User: This nanobody covers a patch of helices, strands and loops on bacterial dTTP/UTP pyrophosphatase.

Target: MSSTPIILASASHRRLDLLKQLGLSVATLNTDIDESKLRAESPQAYAVRMAKEKMNVAEGLCNDSPAILITADTIVVCDNRVIHKPRVKESGLDALLCLSNREHSVFSAVMVSDGRKSEQVLVESKVTFREISIREASAYWRSGEPIGKAGGYAIQGKGAVFITNICGSYSCVMGLPLYETALMLKKFNIDCILDMK

Starting binder: QVQLQESGGGLVQAGGSLRLSCAVSGSLSSISGVGWYRQAPGKQREFVASITSGGGTVYRDSVKGRFTISRDNAKNTVYLQMNSLKPEDTAVYYCNAQKSDPGRRGFSTNYWGQGTQVTVSS

Predicted complex (target, then binder):
């Protein structure tokens, strides 16, 4: 029946907006986990583990209430190193200058669960930046956009002007790969196209 | 379909050791990793350790140096050797296997065991 709620267990407004793009009515739930990467853990394994640990928390918070839960984690990887969310100018400039004039990977991990079964995916998209000057990086930091963004940029904002090419999907780079998410939701009897409202 | 059977839990004094086993059976192709999670009363399930099909291992910081994950491919069994146990290690320990979907690139399914209780007394 159509009474089963869909809950996005994420604080990301970008992911909420992406799910609304699919025409879904979605409640939100915040998870608070230790997001530290473990030594010897690959970036890919890290992203998958983050989505899974967020799901563990979300399932515990929903207990026995029927719900379809969605968790995700998004990381930017260059030179096999995770470029974390900058909190200060120095980190933000370092992130952009590291990514300048080269290709990097964005990995988005997504997990969908109804408490009995779960589906998960790891999606990679490759993003190429043009050369970015120190002056440009400083101006971009002053805009406030890079604060709290994986890799120190937002594809849906002014950060778009640095991007010359994407191999993959825009939604993966934004933080929730919509094609793969829709495929997973279909396993839970949600058809984003046929169930249009 | 993959089945996971945990064993080896029990009651042990602080400073002691236990060895957990996870026997993996069923459709074993494309298993990319096997790991251990634990859940203490009133807490969320948390990652402990994992081993990939290629042999790479990862440990939660609080157990690194005390716990060792290993695999016996002939028996399709993954072990968690737990040494220098502390009361805060008390939990139900769950085995998790991740199986890659051969028909859908990047997708996988998680399988969980029923869990085995580890109790560390002070």
């Amino acid at each position: 029946m159509s009474s089963t709620p869909i809950i996005l267990a994420s604080a990301s407004h970008r992911r909420l907006d992406l799910l609304k793009q699919l025409g879904l009515s979605v409640a939100t739930l915040n998870t608070d986990i230790d997001e530290s990467k473990l030594r010897a853990e690959s970036p890919q394994a890290y992203a998958v583990r983050m989505a899974k640990e967020k799901m563990n928390v979300a399932e515990g918070l929903c207990n026995d209430s029927p719900a379809i839960l969605i968790t995700a984690d998004t990381i930017v990887v260059c030179d096999n190193r995770v470029i974390h969310k900058p909190r200060v100018k120095e980190s933000g400039l370092d992130a952009l200058l590291c990514l300048s004039n080269r290709e990097h990977s964005v990995f988005s991990a997504v997990m969908v669960s109804d408490g009995r079964k779960s589906e998960q995916v790891l999606v990679e998209s490759k993003v190429t930046f043009r050369e970015i000057s120190i002056r440009e990086a400083s101006a971009y930091w002053r805009s406030g956009e890079p604060i709290g963004k994986a890799g120190g940029y937002a594809i849906q904002g002014k950060g778009a002007v640095f991007i010359t090419n994407i191999c993959g999907s825009y939604s993966c780079v934004m933080g929730l790969p919509l094609y793969e998410t829709a495929l997973m939701l279909k396993k839970f009897n949600i058809d984003c196209i046929l169930d249009m409202k | 379909q993959v089945q996971l059977q945990e064993s080896g839990g029990g009651l042990v004094q602080a400073g002691g050791s236990l060895r957990l086993s996870c026997a993996v059976s069923g459709s074993l192709s494309s298993i990319s990793g096997v790991g251990w999670y634990r859940q203490a009363p009133g807490k969320q399930r948390e990652f402990v350790a994992s081993i990939t099909s290629g042999g790479g291992t990862v440990y939660r910081d609080s157990v690194k140096g005390r716990f060792t994950i290993s695999r016996d491919n002939a028996k399709n069994t993954v072990y968690l050797q737990m040494n220098s146990l502390k009361p805060e290690d008390t939990a139900v320990y769950y085995c998790n296997a991740q199986k890659s979907d051969p028909g859908r690139r990047g997708f996988s399914t998680n399988y969980w065991g029923q869990g085995t209780q580890v109790t560390v007394s002070s």

How do they meet?

Model: The binder's framework and CDR2 lie around target L38 and K52, while CDR3 pairs with the strand carrying target Q120. Every structure and outcome here is computed, and none is measured. Numbering runs sequentially along each chain, without an antibody scheme.

User: What do the binder changes Y59->I and S108->H do?

Model: Predicted binding is far weaker than for the start. Binder Y59 only grazes target L38, but S108 hydrogen-bonds to target Q120 through both backbone and side chain. Histidine may fit poorly there, though the mutant has no reliable pose to check.

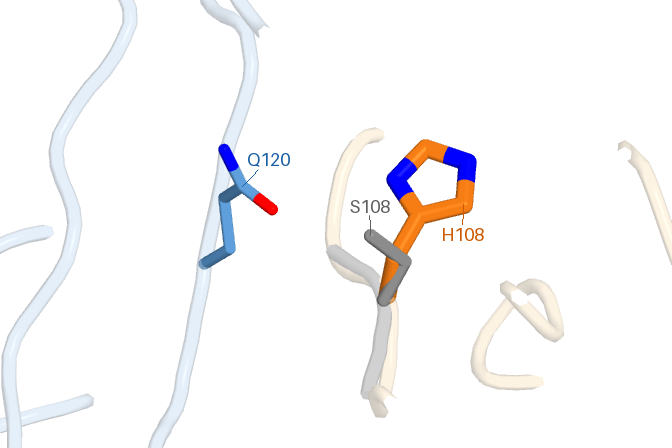
S108->H beside target Q120, with the old side chain gray, the new one orange and the target blue. Dashes in these pictures mark polar contacts in a single prediction; a bond that most other predictions lack is treated as absent in the text.

User: And N96->S with F107->I?

Model: This ranks far worse than the start. Binder N96 hydrogen-bonds to target K52, and F107 rests on a largely hydrophobic target patch: V121, E180, L183 and M184. Smaller side chains might compromise either contact, but the mutant's placement is uncertain.

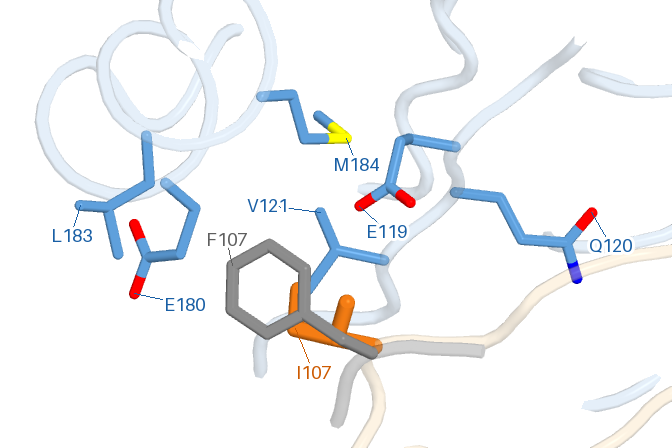
F107->I, overlaid on the earlier pose, near target V121, L183 and M184.

User: What about V58->W and F107->Y?

Model: The pair is expected to hurt greatly, so the start remains the current lead. Binder V58 sits against target L38 and E41. Both changes enlarge side chains already touching the target, so crowding is possible, but no dependable pose emerges.

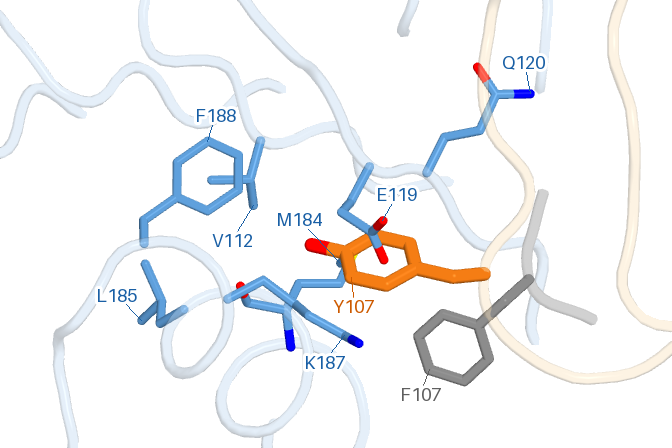
F107->Y, overlaid on the earlier pose, near target M184, K187 and F188.

User: How does Q98->E with F107->I fare?

Model: It ranks better and becomes the current lead. Binder E98 keeps the hydrogen bond to target Q120, packs against it and adds a salt bridge to target K52. I107 trades target E180 for E119, and binder G106 loses its backbone bond to target L122. The new charge pairing plausibly helps, though neither change is tested alone.

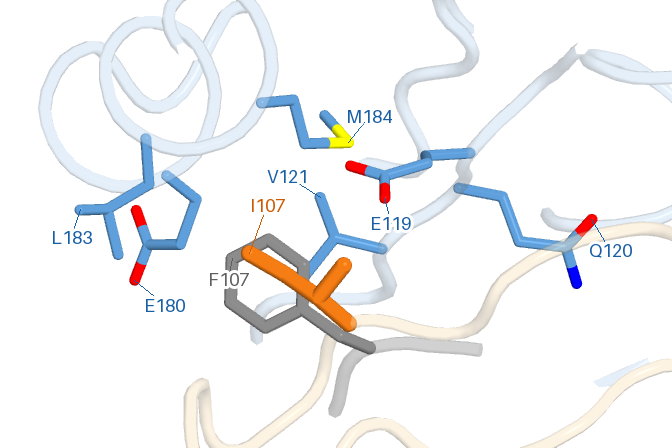
F107->I among target E119, V121, L183 and M184.

User: What happens with G56->S and R105->P?

Model: Predicted binding is about the same, and neither change is kept. Neither position touches the target steadily, before or after. Binder D101 loses its proximity to like-charged target E119, without evident benefit.

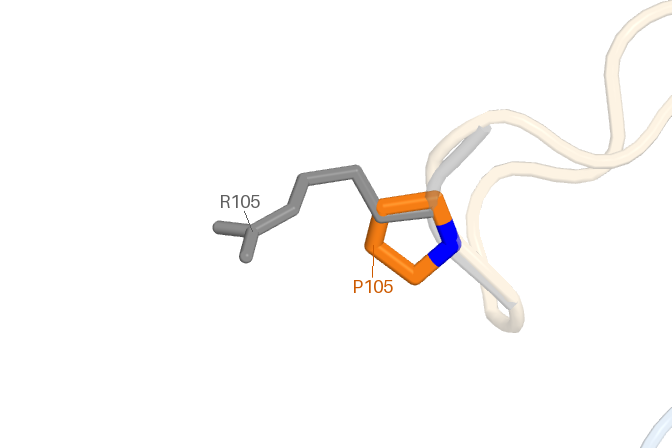
R105->P, with no target residue close enough to draw.

User: And G33->L with S108->A?

Model: Predicted binding is stronger, and both changes enter the current lead. Binder A108 retains the backbone bond to target Q120 and now packs against it, suggesting that a small nonpolar group suits this spot. Position 33 in CDR1 makes no lasting contact either way, but leucine could act indirectly.

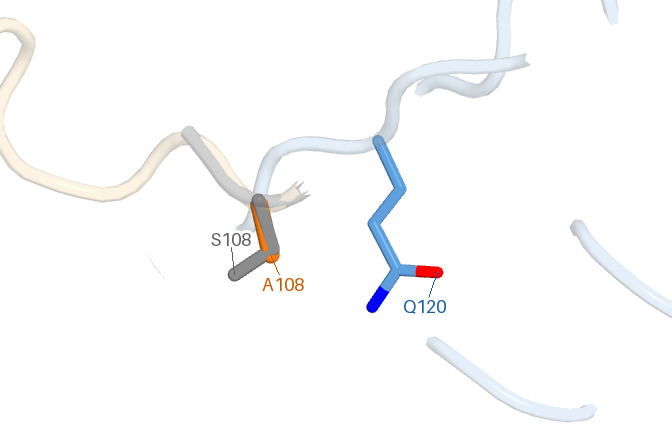
S108->A next to target Q120.

User: What about G56->S with I107->F?

Model: These are expected to help, and both are carried forward. The restored ring reaches target E180 again and may fill the hydrophobic patch better, while S56 stays off the target. Binder Q44 and T109 gain hydrogen bonds to the target's D32 backbone and E119, respectively, although binder R104 loses its salt bridge to E119.

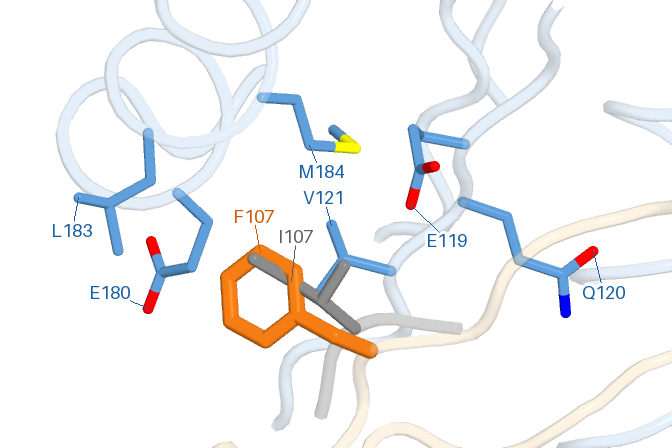
I107->F among target V121, E180, L183 and M184.

User: How do D101->E and F107->Y compare?

Model: The mutant ranks about level, so the current lead stands. Binder Y107 touches the same residues as phenylalanine, suggesting that the patch can accept either ring. E101 preserves a salt bridge with target K187 but also lies near negatively charged target E119.

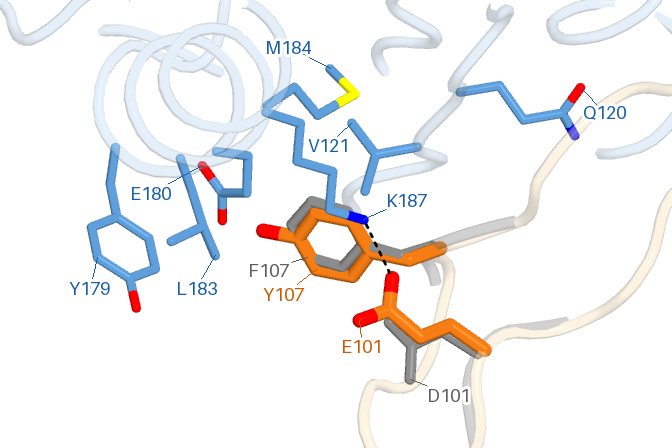
F107->Y and D101->E with target V121, E180, M184 and K187.

User: And R105->P with F107->I?

Model: This ranks worse. Binder I107 keeps target V121 and L183 but loses E180 and M184, while position 105 still has no steady contact. Poorer coverage of the patch is the likelier cause, though proline could also affect the loop.

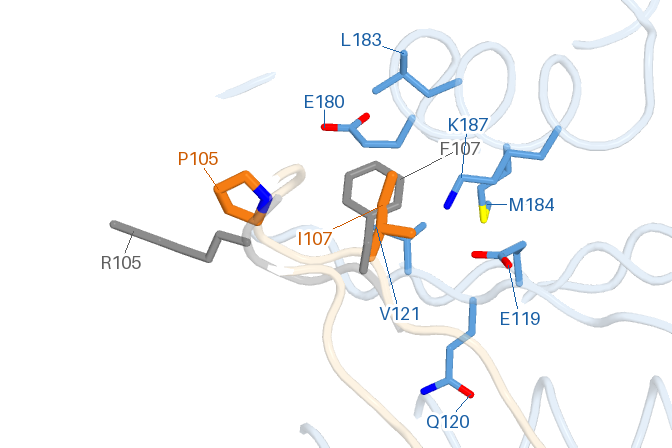
F107->I and R105->P with target V121, E180, L183 and M184.

User: What do F107->Y and N110->A do?

Model: Predicted binding is much weaker. In the current lead, binder N110 nestles against target M111 and S118 and hydrogen-bonds to Q120. Alanine keeps only the backbone bond to S118, and Y107 loses target L183. Since tyrosine is tolerated alongside D101->E, suspicion falls mainly on losing the asparagine.

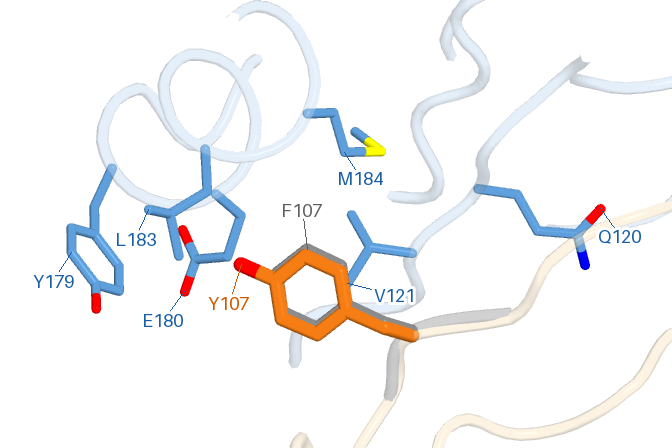
F107->Y near target V121, E180, L183 and M184.

User: What about E98->D and F107->L?

Model: Together they are expected to hurt. The shorter D98 still bonds to target K52 and Q120 but stops packing against Q120, and L107 loses target E180 and L183. Binder Y37 and N96 also lose their packing against K52. Preserving charge and hydrophobicity seems insufficient without the same reach.

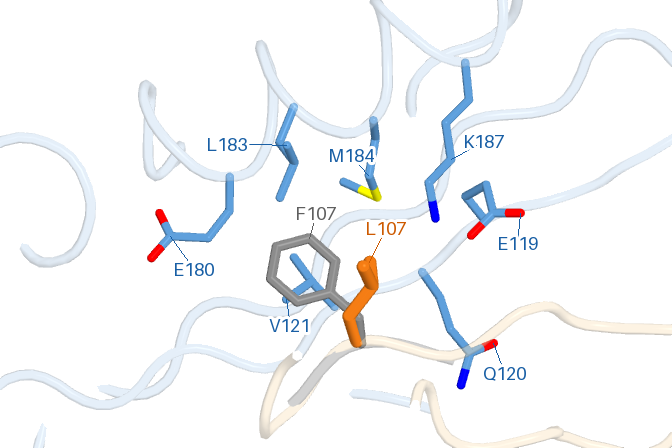
F107->L near target V121, E180, L183 and M184.

User: And G106->L with N110->K?

Model: That mutant ranks far worse and cannot be placed with confidence. In the current lead, binder G106 and N110 form backbone bonds with target L122 and S118, respectively. Losing glycine's flexibility might disturb that pairing, or lysine might be repelled by target K52.

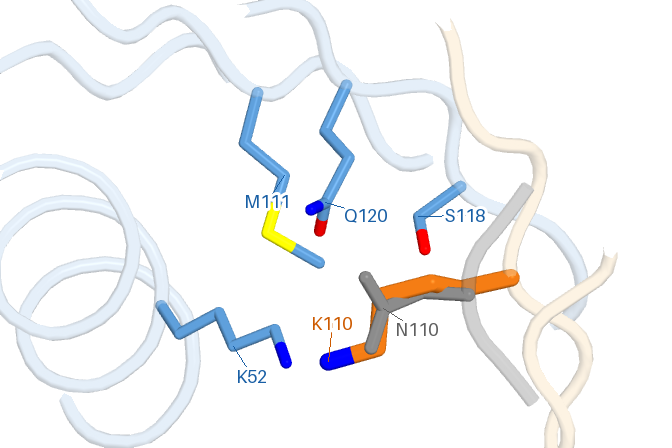
N110->K near target K52, M111, S118 and Q120.

User: How about V58->I and A108->L?

Model: Predicted binding is weaker. Binder I58 meets target L38, A40 and E41 just as valine does. L108 keeps its backbone bond but leans on target V48 instead of Q120, and binder E98 loses its hold on Q120. The larger leucine may unsettle its neighbours, outweighing contacts gained elsewhere.

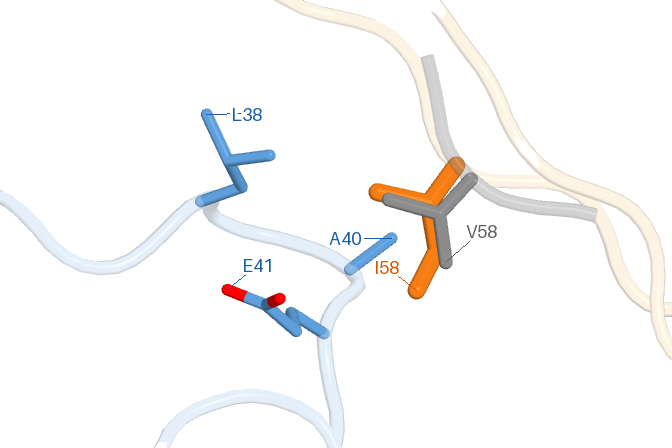
V58->I beside target L38, A40 and E41.

User: What happens with V58->G and N110->R?

Model: They are expected to hurt badly. Glycine gives up the contacts with target L38, A40 and E41. Binder R110 loses the hydrogen bond to target Q120 and brings a positive side chain against target K52. The pose shifts and framework contacts fall away; either change could be responsible.

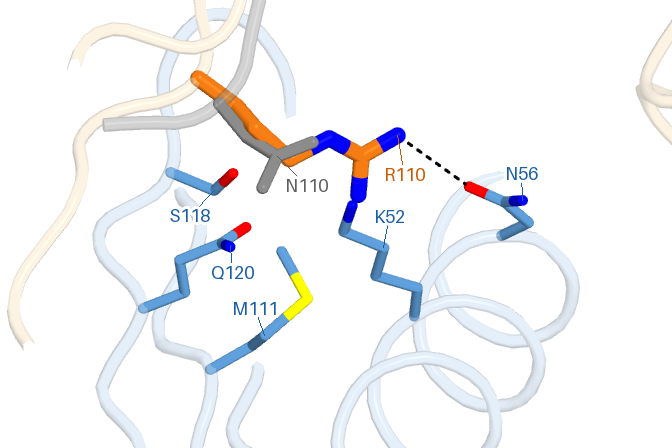
N110->R near target K52, M111, S118 and Q120.

User: And N96->P with R104->L?

Model: This ranks worse than the current lead. Proline removes binder N96's hydrogen bond and packing with target K52, whereas L104 touches target L183 as arginine does. That points toward position 96, without isolating it.

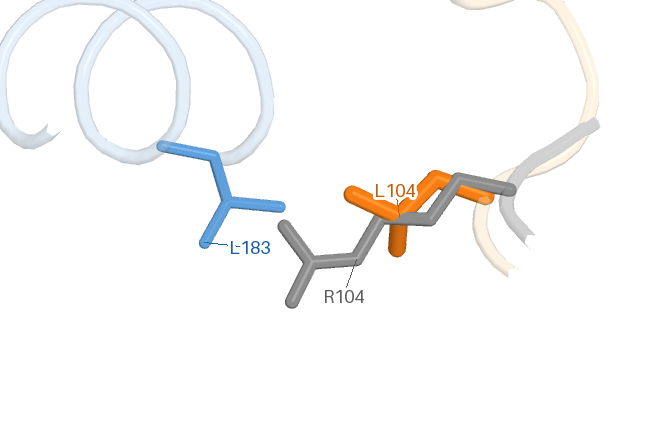
R104->L beside target L183.

User: Which design is best overall?

Model: The one carrying G33->L, G56->S, Q98->E and S108->A, with F107 restored. It ranks far better than the start, and its interface is confidently predicted.

Final binder: QVQLQESGGGLVQAGGSLRLSCAVSGSLSSISLVGWYRQAPGKQREFVASITSGGSTVYRDSVKGRFTISRDNAKNTVYLQMNSLKPEDTAVYYCNAEKSDPGRRGFATNYWGQGTQVTVSS

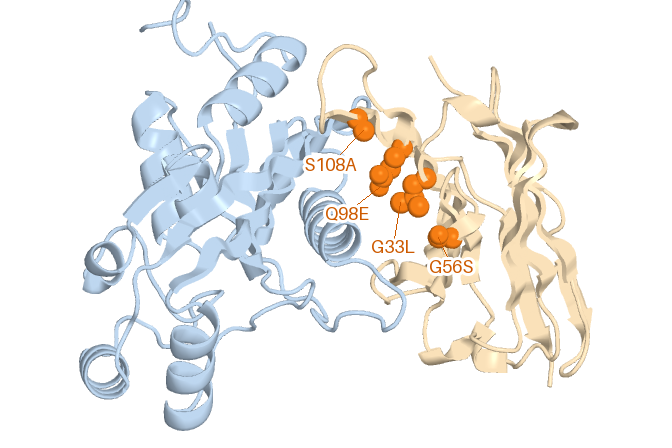
The final complex, with the target pale blue, the binder pale orange and side chains differing from the start as orange spheres.

User: What does this target want from a binder?

Model: The predictions favor a CDR3 whose backbone pairs with target L122, Q120 and S118 through binder G106, a small A108 and N110. Around target K52 and Q120, they favor amides at binder 96 and 110 and glutamate at 98. An aromatic ring at binder 107, most consistently phenylalanine, suits the patch around target V121 and M184, while a modest hydrophobic residue at binder 58 covers target L38.

Because the changes come in pairs, these preferences are inferences. They argue against bulk at binder 106 or 108, aliphatic replacements at 107, glycine or tryptophan at 58, and alanine or positive charge at 110.